Tuning a nanobody against a bacterial CULT domain

The target is a CULT domain-containing protein from a Deltaproteobacteria bacterium: MLREDAQQAGGATRADADPVWRCASCGAEVARARDRIPLDGAATRAFVNPEGIEYVVAGFSEAAGCSEVSDPSPYWSWFPGCSWQVSLCRSCSAHLGWRFSGAARFYGLIVDRLTAP

The starting binder is a nanobody, numbered sequentially along its chain: QVQLQESGGGLVQPGGSLRLSCAASGLIVSTFPMGWFRQAPGKEREFVAMIGWSDSKTDYADSVKGRFTISRDNGKNTVYLQMDSLKPEDTAVYYCAADFHPFGSSSEEEAYQSWGQGTQVTVSS

Backbone model:
Amino acid sequence: MLREDAQQAGGATRADADPVWRCASCGAEVARARDRIPLDGAATRAFVNPEGIEYVVAGFSEAAGCSEVSDPSPYWSWFPGCSWQVSLCRSCSAHLGWRFSGAARFYGLIVDRLTAP
Amino acid sequence: QVQLQESGGGLVQPGGSLRLSCAASGLIVSTFPMGWFRQAPGKEREFVAMIGWSDSKTDYADSVKGRFTISRDNGKNTVYLQMDSLKPEDTAVYYCAADFHPFGSSSEEEAYQSWGQGTQVTVSS
């Protein structure tokens, strides 16, 4: 279970820029490291769909570099009580993950489609 | 601003062929399962065909198997429905749609969250 107020990653130190996660396809800024949150108490969650596609998902409380392209849907949601919207890179439209809303509000972003800071 | 734009519909005689196209913008068609649905007047919209993340992962409604072929051209960001041996029963508005749900490809309408405006196919009787 995830909470909207879940822990945020600490911000950059005084000597560093505010670290950001970037789209692996185009390099655009997607989310700040300080907005990283745990998913069900873990750094990532792995989901395997029935066709064998694996998504390793990291949680973020905010992801300003994403655009959502549909209304929220509860259909086959990974997180009970939450609806999902697909999240695309705002700059290049690459599929980066989903925004979840309802019982909690957060982004679940696919780690191998991002570049870590 | 995801947009799906269908084209290629029209009037055709029974036994004829059409190829429908679905050009996408704001969405990369290779990263989502894509589908075709159709709706005849007075009927509910029904599944026709889908293509999964792999071009070899396809599924078809029983009524069109062996006659219709879904494909895509990732370079043109376009999905196609080749329709052969058309019958009057194929008369409908045909819709292209993108499957955004996190679990697998699907023939269920609820999996598809982005829809085109539709293109009319009329098979003359």

All structures and binding changes here are computer predictions, not laboratory measurements.

1. Is it true that T31D would leave binding unaffected? No, binding is predicted to rise. In the binder's CDR1 loop, Thr31 only grazes the target's His95, whereas Asp31 rests against it and hydrogen-bonds to its backbone. A carboxylate is a good hydrogen-bond acceptor, and this plausibly outweighs the packing that the binder's Glu108 and Ala111 lose on the target's Tyr75. T31D joins the baseline, the best design so far.

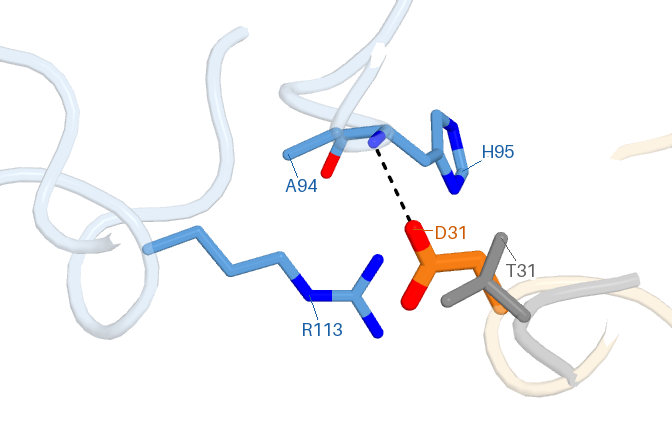
T31D beside the target's Ala94, His95 and Arg113, with the old side chain gray, the new one orange and target residues blue. The close-ups each come from a single predicted structure, whose polar contacts are dashed; the description keeps to bonds found in a majority of the models.

2. Does E108G make this a better binder? No, it is predicted to be no different. Glu108 in CDR3 hydrogen-bonds to the target's Tyr75, while glycine keeps no stable contact. New hydrogen bonds from CDR2 to the target's Glu51, and from the binder's Gln113 to the target's Ser70, may compensate. The baseline keeps Glu108.

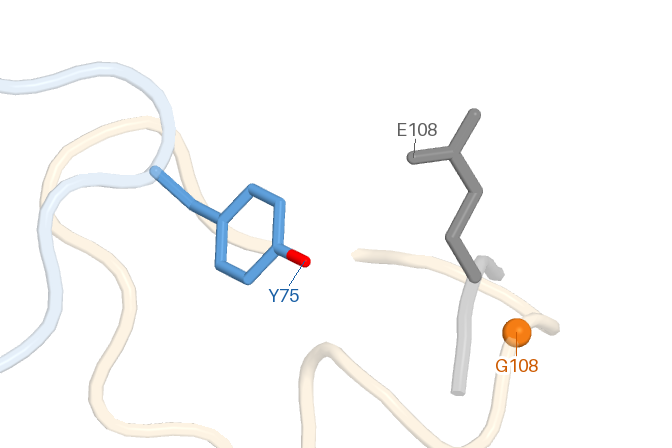
E108G beside the target's Tyr75.

3. Imagine a binder that differs from the baseline only by F103S. How would its affinity compare? Predicted affinity is roughly unchanged. The CDR3 ring of Phe103 lies against the target's Asn49, Pro50, Trp76 and Trp78. Serine instead hydrogen-bonds to Trp78 and the backbone of Trp76, apparently an even trade of packing for polar bonds. Phe103 stays.

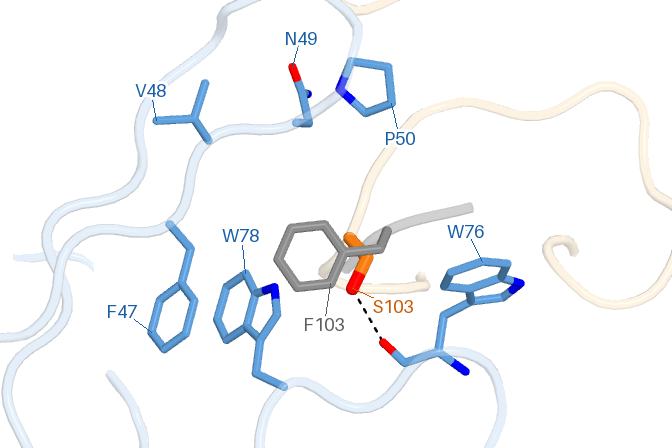
F103S among the target's Phe47, Val48, Asn49, Pro50, Trp76 and Trp78.

4. Would the binder bind better or worse after F103L? Neither, the prediction is similar. Of the ring's partners on the target, the smaller leucine retains only Trp78, while contacts form elsewhere with the target's Glu51, Ser70 and Tyr75. Together with serine, this suggests that the present baseline does not depend on a ring here. It remains unchanged.

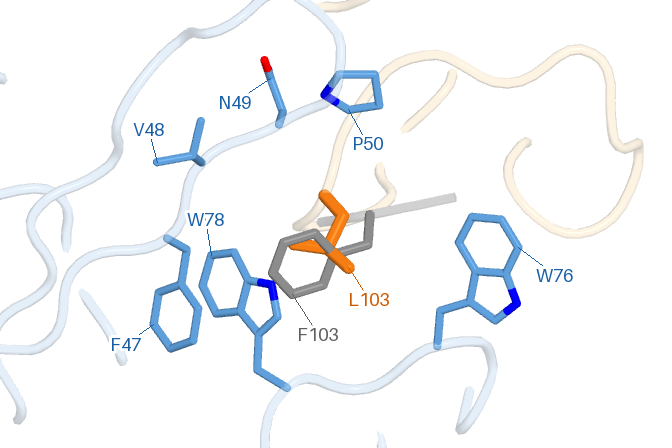
F103L among the target's Phe47, Val48, Asn49, Pro50, Trp76 and Trp78.

5. Could I28Y weaken the interaction? Unlikely; it is expected to stay similar. Both side chains at this CDR1 position lean on the target's Ser93 and Ala94, and tyrosine adds a hydrogen bond to the backbone of the target's Cys92. Such a bond may gain little over one to water. Ile28 is retained.

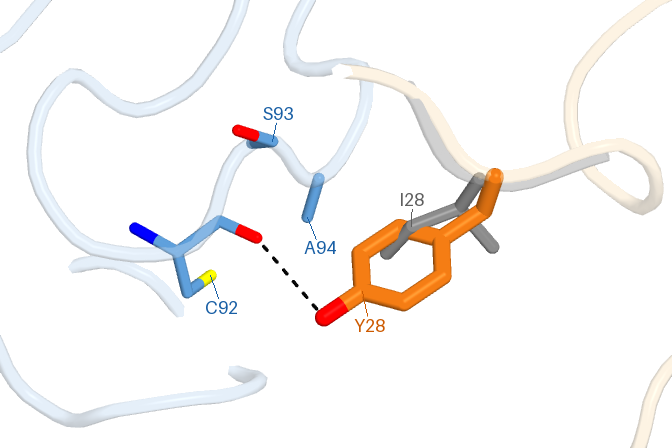
I28Y near the target's Cys92, Ser93 and Ala94.

6. What is the expected binding outcome of F100K? Greatly diminished binding. Phe100 in CDR3 nestles against the target's Val69, Trp84 and Val86, and its backbone hydrogen-bonds to the target's Trp98. With lysine, the complex cannot be modelled reliably, so its contacts are unknown. A flexible, charged side chain probably makes a poor substitute for a ring on this hydrophobic patch. The mutation is dropped.

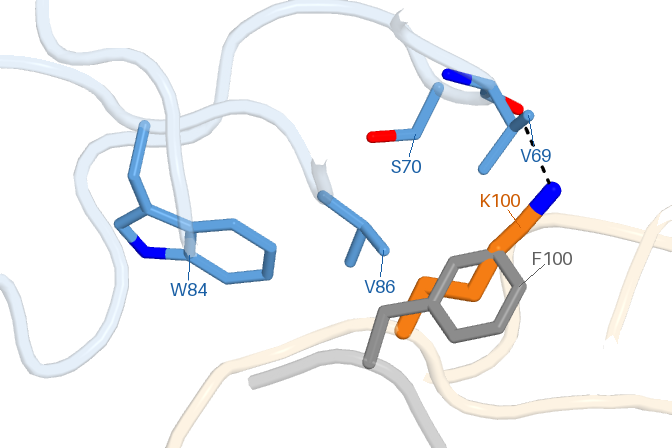
F100K with the target's Val69, Ser70, Trp84 and Val86.

7. Is it true that S105I would leave binding unaffected? Yes, essentially, according to the prediction. Ser105 in CDR3 just brushes the target's Glu51, while isoleucine settles against both Pro50 and Glu51. CDR2 also gains backbone hydrogen bonds to Glu51, yet the added contacts bring no clear benefit. Ser105 stays.

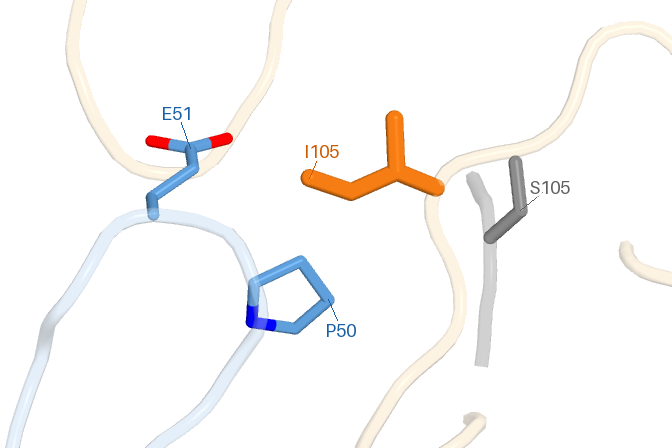
S105I beside the target's Pro50 and Glu51.

8. Does G26R make this a better binder? No, modelled binding is about the same. Like glycine, arginine at this CDR1 position only skims the target's Leu88 and Ser93. Its long, charged side chain finds no firm partner on the target, which may be why it matters so little. The baseline keeps Gly26.

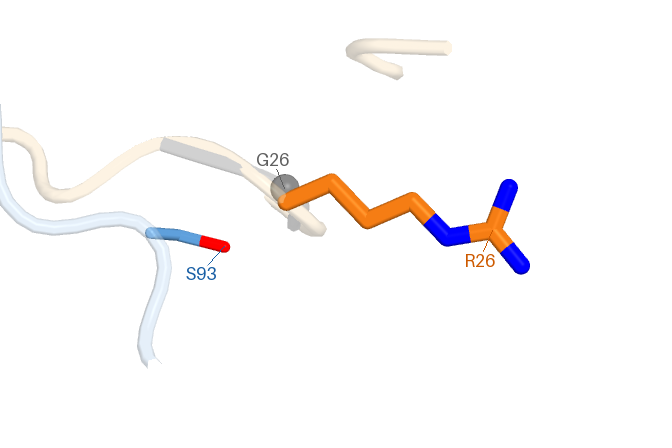
G26R near the target's Ser93.

9. Imagine the baseline carrying G104T. How would its affinity compare? It is predicted to be comparable. Gly104 in CDR3 makes faint contact with the target's Pro50 and Glu51, and threonine with Pro50 alone, while CDR2 gains backbone hydrogen bonds to Glu51. The loop, as it sits now, seems to have room for a small side chain. The mutation is not adopted.

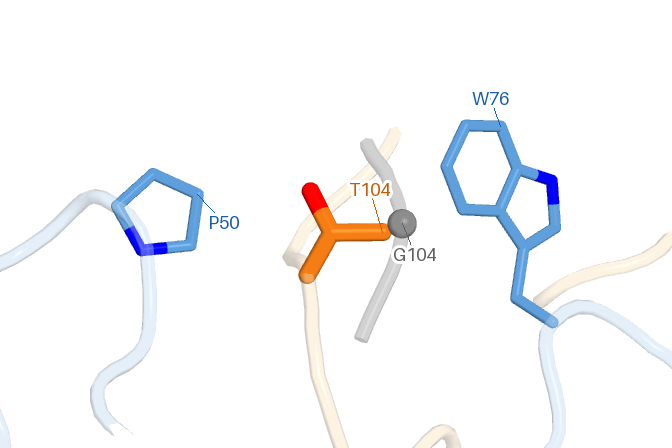
G104T near the target's Pro50 and Trp76.

10. Would the binder bind better or worse after L27A? Worse, the prediction says. Leucine and alanine at this CDR1 position both have only marginal contact with the target's Leu88 and Ser93, so local contacts do not explain the drop. Farther away, the binder's Phe103 leaves the target's Trp78, though other CDR3 contacts form. Leu27 may help hold the loops in shape, and it stays.

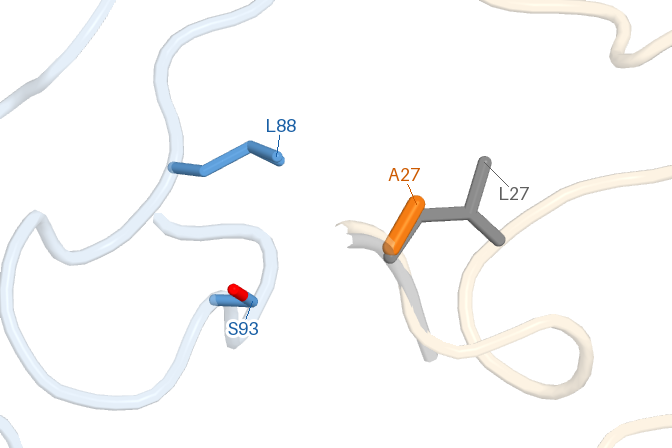
L27A near the target's Leu88 and Ser93.

11. Could W53I weaken the interaction? Unlikely; it is predicted to strengthen it. The binder's Trp53, in CDR2, lies against the target's Asn49, Glu51 and Ile53 and hydrogen-bonds to its Tyr55. The new isoleucine still meets the target's Ile53 and forms a backbone hydrogen bond with Glu51, while the binder's Gly26 gains one with the target's Ser93. A compact hydrophobic side chain may seat the loop more comfortably. W53I joins T31D in the baseline.

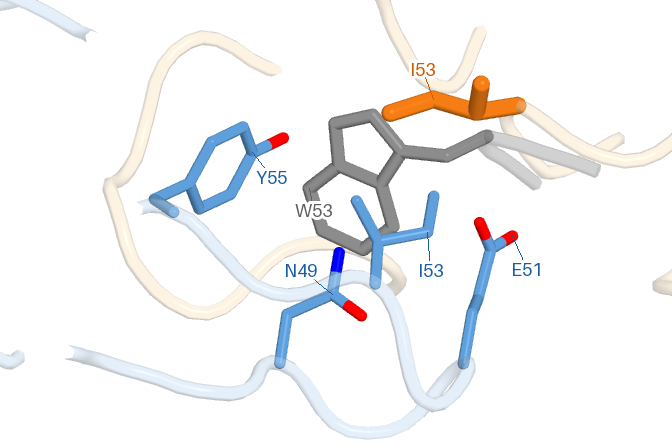
W53I with the target's Asn49, Glu51, Ile53 and Tyr55.

12. What is the expected binding outcome of S54N? Probably unchanged binding. Ser54 in CDR2 is only lightly in touch with the target's Glu51, whereas Asn54 forms a backbone hydrogen bond with it. That bond has also appeared with serine in other rounds, so the amide side chain seems to add little. Ser54 remains.

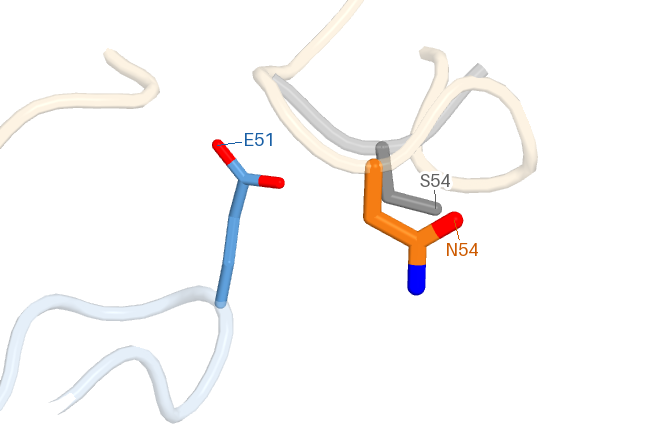
S54N beside the target's Glu51.

13. Is it true that E110Y would leave binding unaffected? Yes, it is computed to be much the same. Glu110 in CDR3 rests on the target's Tyr75, but the new tyrosine finds no lasting contact. Hydrogen bonds to the target's Ser93, Trp98 and Tyr75 disappear elsewhere, while the binder's His101 gains one to the Tyr75 backbone. The contacts do not readily explain the even result. Glu110 is kept.

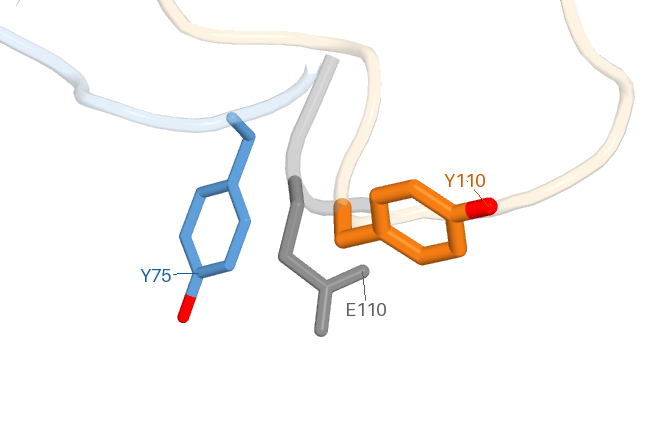
E110Y beside the target's Tyr75.

14. Does P102G make this a better binder? Yes, it is predicted to. Pro102 in CDR3 sits against the target's Trp78, Trp84 and Trp98, whereas glycine merely grazes the target's Asn49 and Pro50. However, the binder's Phe103 now leaves the target's Trp76 and reaches its Phe47 and Tyr55, and the binder's Ser105 gains a backbone hydrogen bond with the target's Tyr75. Replacing rigid proline with flexible glycine probably lets the loop find a better fit. P102G enters the baseline.

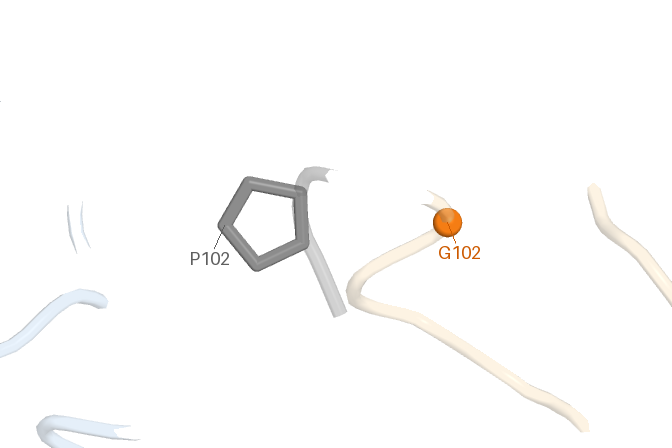
P102G, with the old binder laid onto the new pose and no target residue close enough to be drawn.

15. Imagine this baseline with G104M. How would its affinity compare? Predicted affinity is far lower. Gly104 now lightly touches the target's Pro50, Tyr75 and Trp76. Methionine presses on Tyr75, and the binder's Ser105, Glu108 and Ala111 all lose their hold on that residue, suggesting that it crowds them out. Threonine was tolerated, but it is smaller and was tried before P102G, so size, loop shape or both could matter. Gly104 stays.

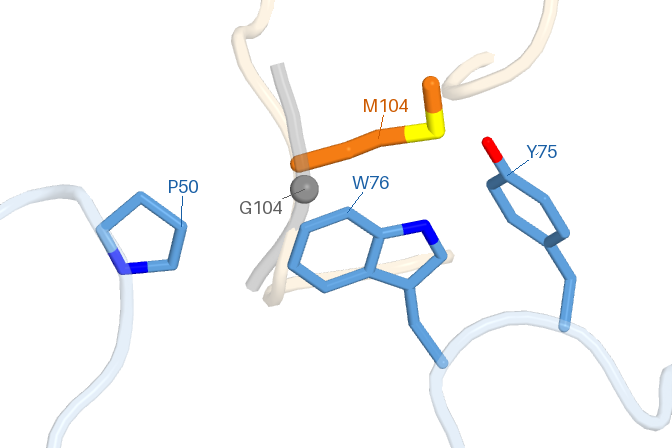
G104M with the target's Pro50, Tyr75 and Trp76.

16. Would the binder bind better or worse after F32Q? Much worse, by prediction. Phe32 in CDR1 covers the target's Val86, Leu88 and His95, while glutamine keeps only a glancing contact with His95. CDR2 loses its backbone hydrogen bonds to the target's Glu51, and the binder's Phe100 shifts from the target's Val69 to Leu88. Despite some new contacts, a polar amide seems unable to replace the ring on this largely nonpolar surface. Phe32 is retained.

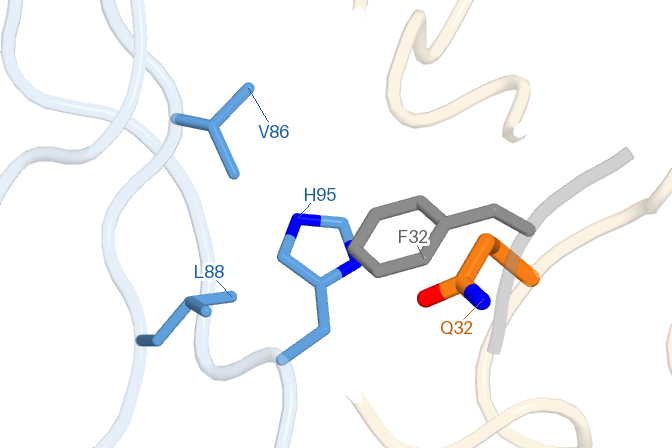
F32Q with the target's Val86, Leu88 and His95.

The best design overall combines T31D, W53I and P102G. It has a confidently modelled interface and is predicted to bind far better than the starting nanobody.

Its sequence is: QVQLQESGGGLVQPGGSLRLSCAASGLIVSDFPMGWFRQAPGKEREFVAMIGISDSKTDYADSVKGRFTISRDNGKNTVYLQMDSLKPEDTAVYYCAADFHGFGSSSEEEAYQSWGQGTQVTVSS

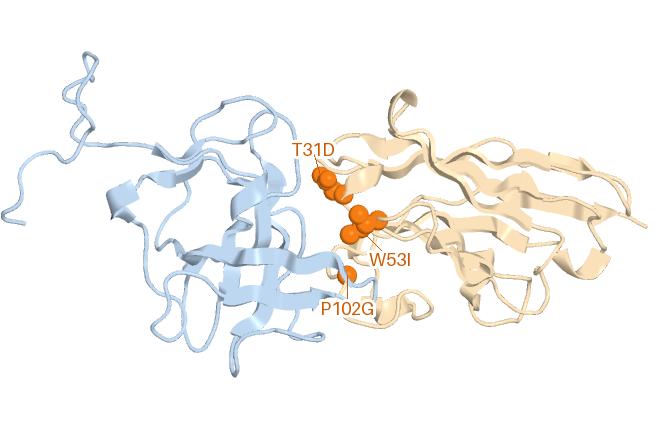
The final complex, with the target pale blue, the binder pale orange and side chains that differ from the start as orange spheres.

For this target, the predictions favor hydrophobic rings at binder positions 32 and 100, covering the target's Val69, Trp84, Val86, Leu88 and His95. Around that core, they favor aspartate at 31 to bond with the backbone of the target's His95, compact isoleucine at 53 beside the target's Glu51 and Ile53, and leucine at 27, perhaps for support. In CDR3, they favor glycine at 102 and 104, with Phe103 reaching the target's Phe47, Tyr55 and Trp78, although that ring was replaceable before P102G.

They argue against charged or polar replacements for the rings at 32 and 100, trimming Leu27 to alanine, and bulk at 104 next to the target's Tyr75. The mutations tried at binder positions 26, 28, 54, 105, 108 and 110 leave predicted binding about level, even when they add contacts.